User: The target is a Fusobacterium acyl-CoA thioester hydrolase of the YbgC/YbaW family.

Its sequence: MFTFNYTIKQEDLNYGNHVGNERALLFFQWAREEFLRANNLSETDIGDGSGFIQTEATVQYKKQLFLNQEIKINITKIEIKGLRIIFEHEIFCGEDLAITGTATVLAYNYEEQKVKKVPSNFKELVENYNS

The starting 67-residue minibinder: GNEDDVHIDIYLAPDGKVRVRVIVTLFDEQGRGLRRNTFIFEVHPGDDTNLVAVESLRKLMEKYGRQ

Co-folded model of the target and the binder:
Amino acid sequence: MFTFNYTIKQEDLNYGNHVGNERALLFFQWAREEFLRANNLSETDIGDGSGFIQTEATVQYKKQLFLNQEIKINITKIEIKGLRIIFEHEIFCGEDLAITGTATVLAYNYEEQKVKKVPSNFKELVENYNS
Amino acid sequence: GNEDDVHIDIYLAPDGKVRVRVIVTLFDEQGRGLRRNTFIFEVHPGDDTNLVAVESLRKLMEKYGRQ
């Protein structure tokens, strides 16, 4: 399971001095970016001239997060359903599950402005990740 | 509430424009949805769709959400 470690900073806080709800989407994105980078890919280059375009996200907020907390952002599963690539995420602070969510992306050629089939190298990466 | 949730999708609207739809559900202590609000924002060419969703959600929570 891929894990991205992060320490909550002042810029992550909202007016109420806890992590803003929108930061979950960023934390999820950063974990995906690190996963891709670890595999010599990026969100703009997943093979065959394609990058990701995100088309859906879900977030469930279970516990608030606060300044200086150390969090782990997990990629618990990556699933390919046709053209859709679905990342499942969790955010822990210590043993506390604080946030869960998903991100759905498509392979997208920005030059052609077209949705593409998931590149074969990326399918192999996902198969190896789930095995 | 304890189990508040957000659902975000980016879609091609019938007018040919790409939009982000943000659905926020606030739950009471018994897990029943108390309020569901839907907001729609335009996505422009070249935008990072996740960053549009981030900014959209930030604005909504600032205006309508619990802090």

Where do they meet?

Expert: The site combines a target strand, Ile53 to Tyr61, with a helical face that includes Asn21, Glu22, Leu25 and Gln29. The binder's first strand pairs with that strand through backbone hydrogen bonds, while its helix lies against the helical face. Every structure and outcome here is computed, with nothing measured in a lab.

User: Assess whether V6Y, D48H and V54L together damage binding.

Expert: They do; predicted binding suffers greatly, so the start remains the working design. Binder Val6 rests on target Tyr61, Asp48 hydrogen-bonds to target Gln29, and Val54 sits against target Glu22, Leu25 and Leu26. Larger side chains may crowd these spots, but the variant has no reliable pose to confirm that.

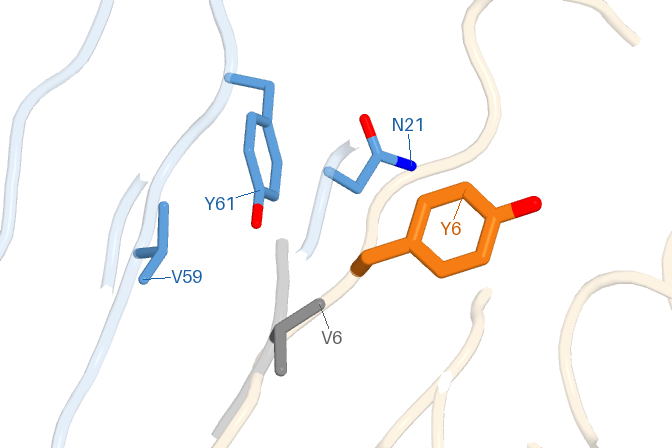
V6Y near target Asn21, Val59 and Tyr61, with the old side chain gray, the new one orange and target residues blue. Here and below, any dashes link polar atoms that lie close in one sampled model; the description keeps to bonds found in a majority of the models.

User: Can the I8L variant out-bind the working design?

Expert: No, it ties in the prediction and is set aside. Both first-strand residues touch target Leu25 and pair with target Ala57's backbone. Leucine adds packing on that alanine, without evident benefit.

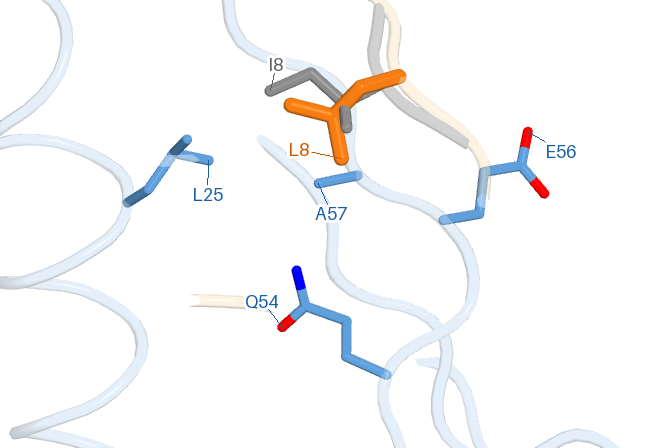
I8L beside target Leu25 and Ala57.

User: Would D9N, L51Y, V54L and Q67K hurt the binder's grip?

Expert: Yes, they would weaken predicted binding, and are dropped. Binder Asp9 and Leu51 only graze the target, whereas Val54 lies against its helix and Gln67 hydrogen-bonds to target Asn14 and His18. The variant cannot be placed confidently. V54L appears in both losing variants, but is never isolated.

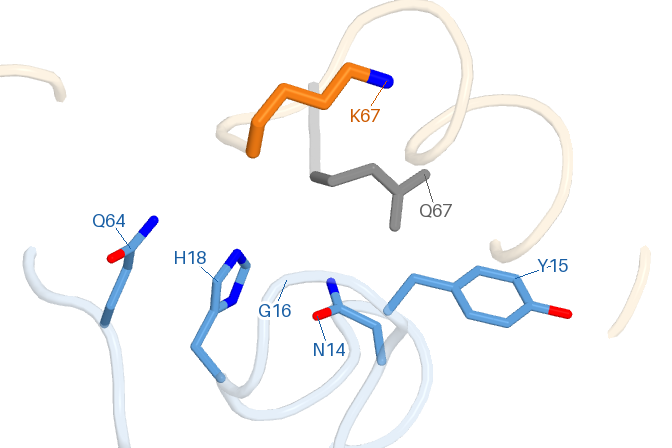
Q67K near target Asn14, Tyr15, Gly16 and His18.

User: I'm curious whether A53M leaves the target bound more firmly.

Expert: Yes, more firmly as modelled, and it joins the working design. Ala53, on the binder's helix, hardly reaches target Leu25. Methionine extends to target Gln54, Thr55 and Glu56, so its long, flexible side chain probably fills space beside the target strand, outweighing some contacts lost nearby.

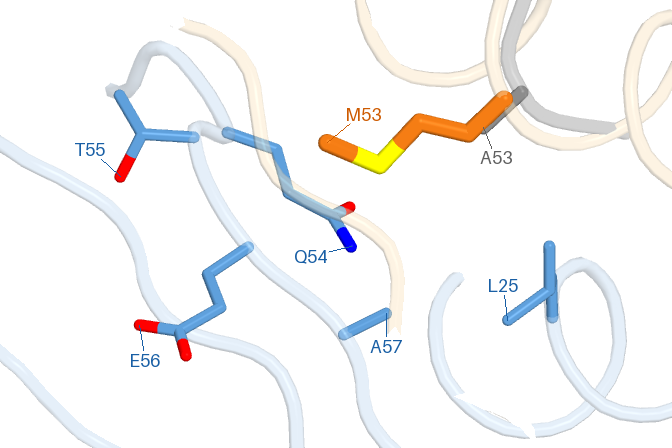
A53M among target Leu25, Gln54, Thr55 and Glu56.

User: Is the variant with E3D, I10Y, L57E and R58K predicted to be the better binder?

Expert: No, predicted far worse, and it is discarded. Binder Glu3 and Ile10 pair with the target strand, Leu57 contacts target Glu22 and Leu25, and Arg58 also meets target Glu22. L57E would put an acid beside an acid and a hydrophobic residue, a plausible penalty, though no dependable pose emerges.

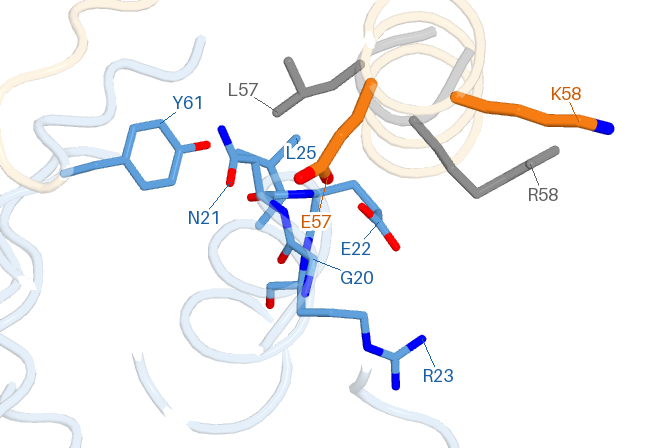
L57E and R58K laid onto the earlier design's pose, near target Asn21, Glu22, Arg23 and Leu25.

User: For binding, is V54H an upgrade or a downgrade?

Expert: A predicted downgrade, so binder Val54 stays. Histidine keeps contact with target Leu25 and Leu26 but loses Glu22, and binder Thr49 and Asn50 lose hydrogen bonds to the target. A bulkier, more polar ring seems to unsettle the seating of the helix.

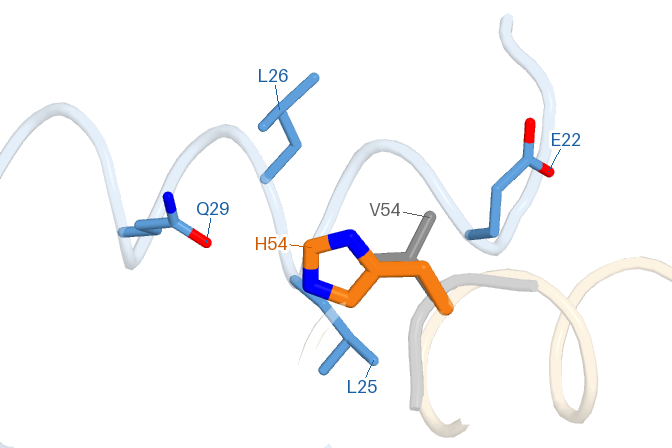
V54H against target Glu22, Leu25, Leu26 and Gln29.

User: Assess whether N2Y with M61Q damages binding.

Expert: It doesn't; predicted binding improves, and both carry forward. On the binder's helix, Gln61 keeps methionine's contact with target Asn21 and adds a hydrogen bond, as suits two amides. Binder Asn2 only brushes the target and Tyr2 makes no lasting contact, so M61Q is the likelier contributor, though untested alone.

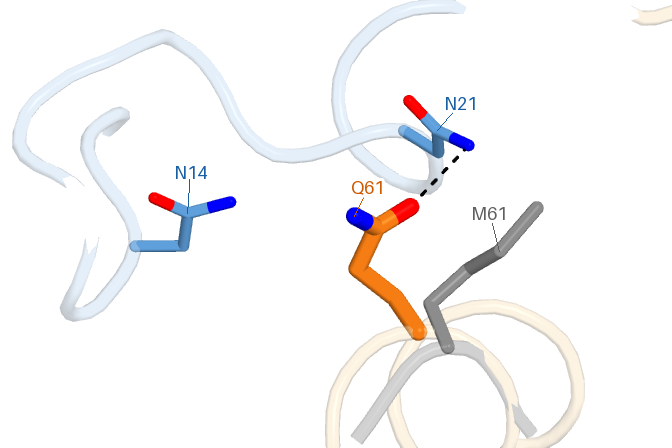
M61Q beside target Asn14 and Asn21.

User: Can the variant with Y2N, D4A, Q61E and R66I out-bind the working design?

Expert: Yes, it is predicted to, and all are kept. The binder's restored Asn2 hydrogen-bonds to target Lys62, and Ala4 preserves aspartate's backbone pairing with target Tyr61. Binder Glu61 reaches further than glutamine, bonding to target Asn14 and the Asn21 backbone. In the binder's tail, Ile66 makes a backbone bond to target Asn21 that arginine lacks. Any of these may contribute.

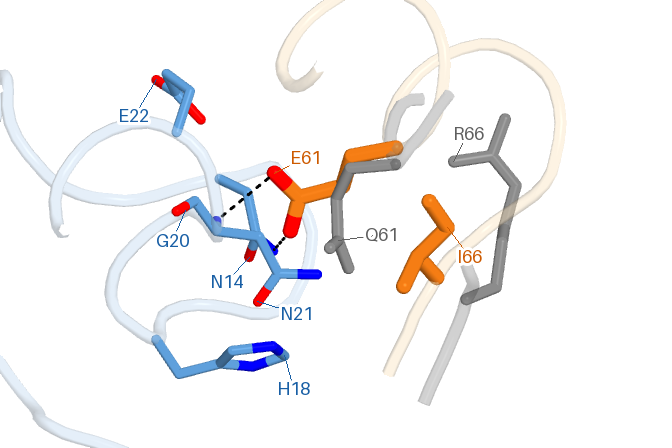
Q61E and R66I near target Asn14, Gly20, Asn21 and Glu22.

User: Would F39Y hurt the binder's grip?

Expert: No, predicted binding holds steady, and the working design is unchanged. Neither ring, on the binder's third strand, keeps contact with the target, so the added hydroxyl presumably has nothing to offer it.

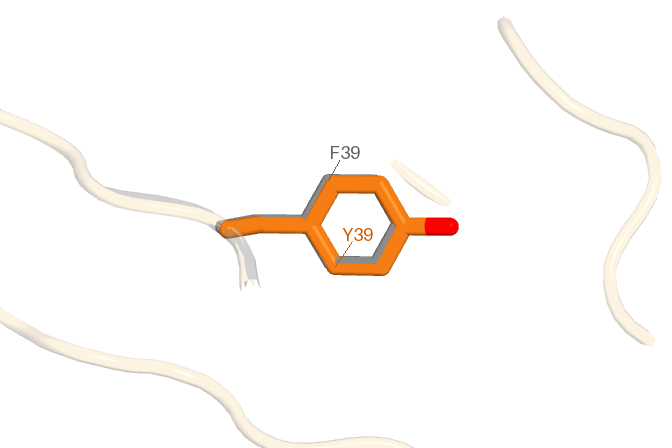
F39Y, with no target residue close enough to draw.

User: Do E3T, D9K and G33Q leave the target bound more firmly?

Expert: Yes, more firmly by prediction, and all are adopted. The contacts don't explain it. Binder Thr3 gives up glutamate's backbone bond to target Tyr61, and loop position 33 stays out of contact. Binder Lys9 touches target Glu56 just as aspartate does, so reversing that charge may help.

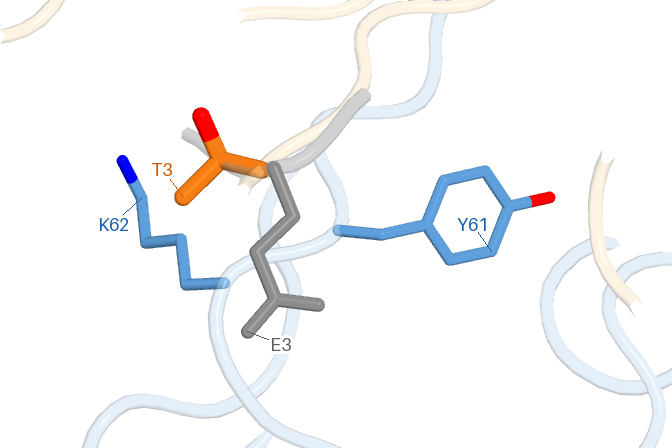
E3T beside target Tyr61 and Lys62.

User: Is the variant with I8M and E61Q predicted to be the better binder?

Expert: No, predicted comparable, and neither is kept. Binder Met8 retains the backbone bond to target Ala57. Binder Gln61 loses the hydrogen bond to target Asn14 but also removes a negative charge near target Glu22, effects that may cancel.

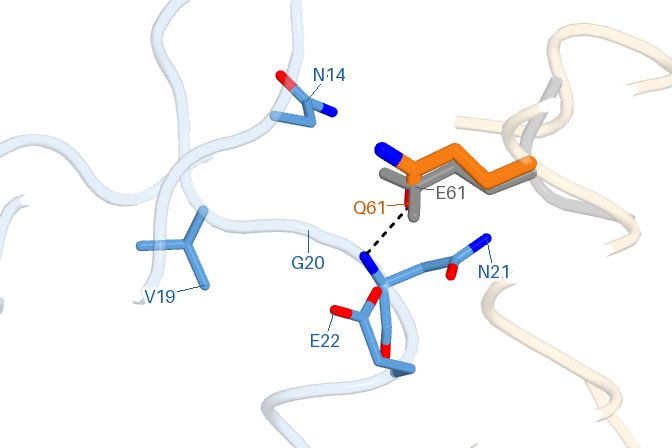
E61Q near target Asn14, Gly20, Asn21 and Glu22.

User: Is combining D5I, V6K and I10Y an upgrade or a downgrade?

Expert: A large predicted downgrade, so it is rejected. On the binder's first strand, Ile5 gains packing on target Gln60, and Tyr10 keeps isoleucine's contacts with target Thr55. However, Lys6 trades valine's packing on target Tyr61 for target Asn21, and binder Ala4 loses its backbone bond. That end of the pairing may be fraying.

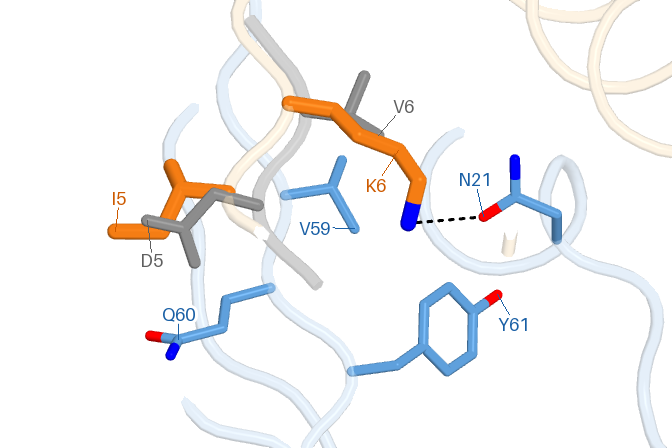
V6K and D5I near target Asn21, Val59, Gln60 and Tyr61.

User: Assess whether D5P, I8Q, K9F and R58M damage binding.

Expert: They do; predicted binding falls sharply, and none is retained. Binder positions 8, 9 and 58 still meet target Ala57, Glu56 and Glu22 respectively, and Pro5 settles against target Gln60, but binder Ala4 again loses its backbone bond. Proline may distort the strand, and removing positive charges beside the target's glutamates could add to the cost.

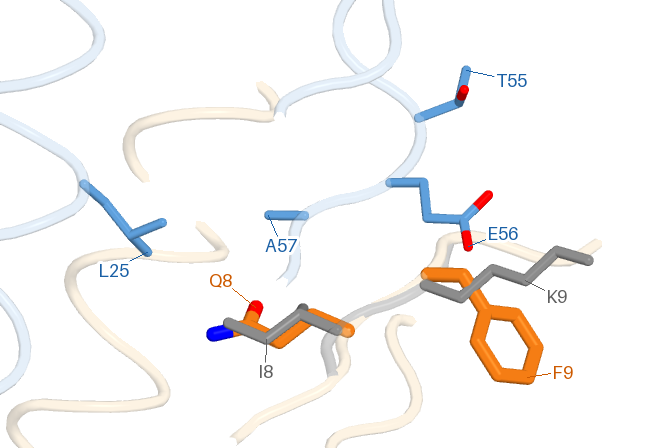
I8Q and K9F near target Leu25, Thr55, Glu56 and Ala57.

User: Can N50D with G65N out-bind the working design?

Expert: No, the prediction is a tie, so both are left out. Binder Asn50 lies against target Gln29 and Gln54. Aspartate keeps the former and forms a salt bridge with target Arg32, perhaps offset by repulsion from target Glu43. Binder loop position 65 has no lasting contact either way.

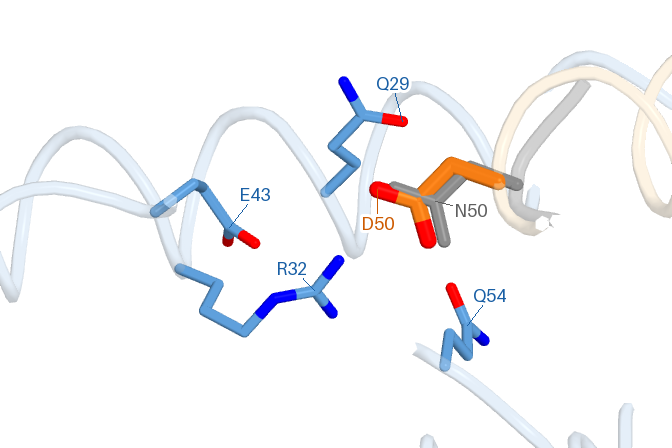
N50D among target Gln29, Arg32, Glu43 and Gln54.

User: Would K9R, I10N and L57P hurt the grip?

Expert: Yes, they would greatly weaken predicted binding, and are dropped. Binder Lys9 meets target Glu56, Ile10 meets target Thr55, and Leu57 covers target Glu22 and Leu25. The variant's placement is uncertain, but proline could break the helix, and asparagine removes a branched side chain that suits strands.

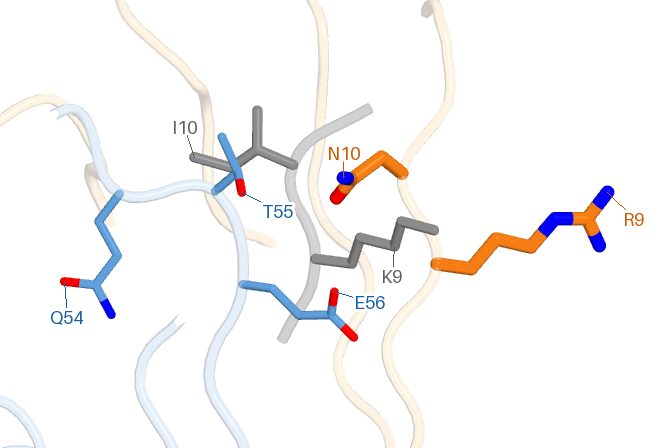
I10N and K9R laid onto the earlier design's pose, beside target Gln54, Thr55 and Glu56.

User: I'm curious whether T3S with E61L holds the target more firmly.

Expert: No, far less firmly as modelled, so the working design stands. Binder position 3 only skims the target with either residue. Leu61 still touches target Asn21 but loses glutamate's hydrogen bonds to that residue's backbone and to target Asn14.

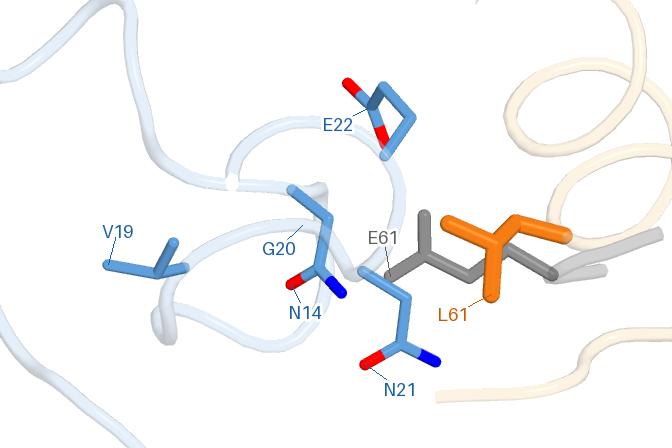
E61L near target Asn14, Gly20, Asn21 and Glu22.

User: Is E61L alone predicted to give the better binder?

Expert: No, predicted worse, so binder Glu61 stays. Leucine again keeps only the packing on target Asn21, suggesting that this polar patch rewards hydrogen bonding. The drop is smaller than with T3S included, a difference the contacts don't readily explain.

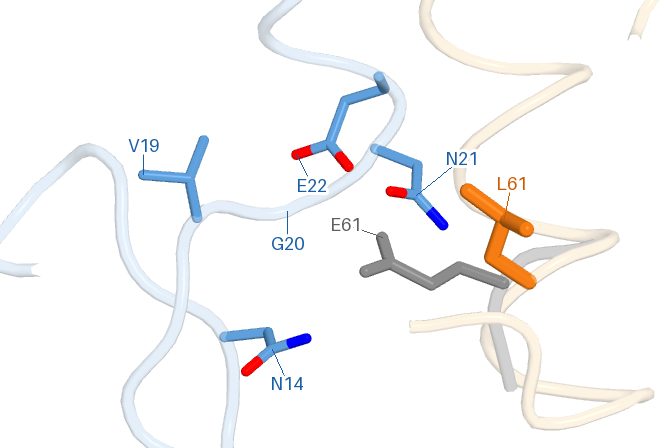
E61L beside target Asn14, Val19 and Asn21.

User: Is V24Y with F41G an upgrade or a downgrade?

Expert: A predicted upgrade, and both enter the working design. On the binder's second strand, Tyr24 just reaches target Asn21, where valine has no lasting contact. Third-strand position 41 stays off the interface. Binder Ile8 regains target Leu25, while binder Glu61 lets go of target Asn14 and bonds to Asn21. The pair may repack the binder's own core, but direct contacts explain little.

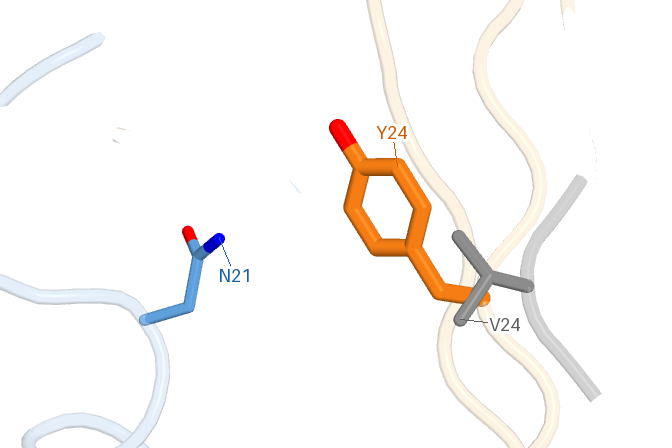
V24Y near target Asn21.

User: Assess whether N50S with E61D damages binding.

Expert: It doesn't; predicted binding is stable, though neither is adopted. Binder Ser50 exchanges asparagine's contacts with target Gln29 and Glu43 for a hydrogen bond to target Gln54. Binder Asp61 keeps glutamate's bond and packing with target Asn21, so the shorter acid appears sufficient.

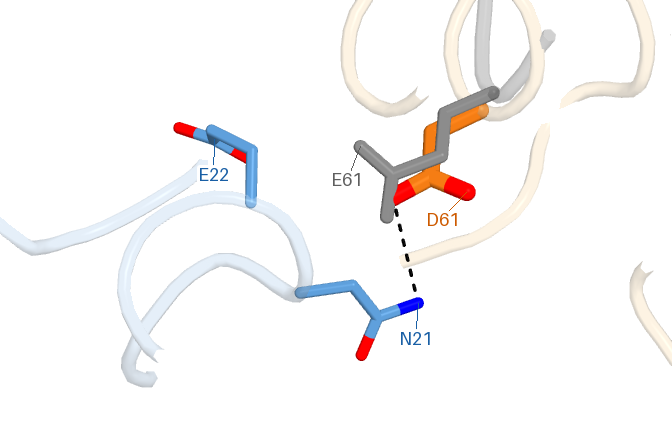
E61D beside target Asn21 and Glu22.

User: Which design is best overall?

Expert: The working design, with E3T, D4A, D9K, V24Y, G33Q, F41G, A53M, M61E and R66I relative to the start. It is predicted to bind far better than the start, with a confidently modelled interface.

Its sequence: GNTADVHIKIYLAPDGKVRVRVIYTLFDEQGRQLRRNTFIGEVHPGDDTNLVMVESLRKLEEKYGIQ

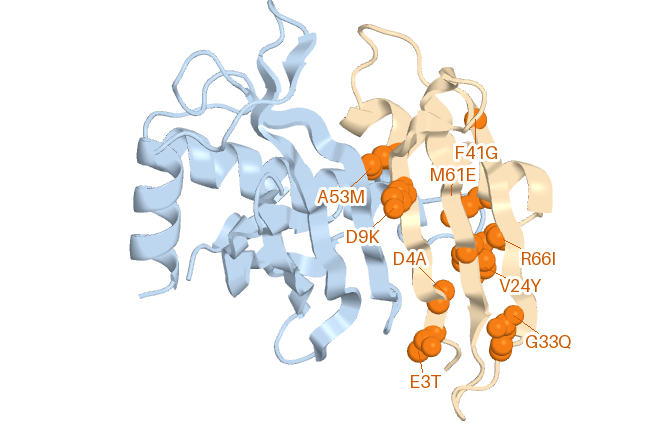
The whole final complex, with the target pale blue, the binder pale orange and side chains that differ from the start as orange spheres.

User: What does this target want from a binder?

Expert: The predictions favor a regular strand whose positions 4, 6, 8 and 10 pair with the backbones of target Tyr61, Val59, Ala57 and Thr55. Small or medium hydrophobic side chains suit these positions, with some latitude at 8. Binder His7 hydrogen-bonds to target Glu56, and a positive charge at binder position 9 may complement that acid.

On the binder's helix, they favor a long hydrophobic residue at 53 reaching the target strand, with compact Val54 and Leu57 over target Leu25. Polar residues flank this patch: Thr49 against target Ile53 and Gln54, a small polar side chain at 50, Arg58 in a salt bridge with target Glu22, and an acid or amide at 61 bonding to target Asn21.

They disfavor histidine at binder position 54 and leucine at 61. Less certainly, because these come only in combinations, they argue against proline in the paired strand or helix, bulk or charge at 6, tyrosine or asparagine at 10, leucine at 54, and an acid at 57.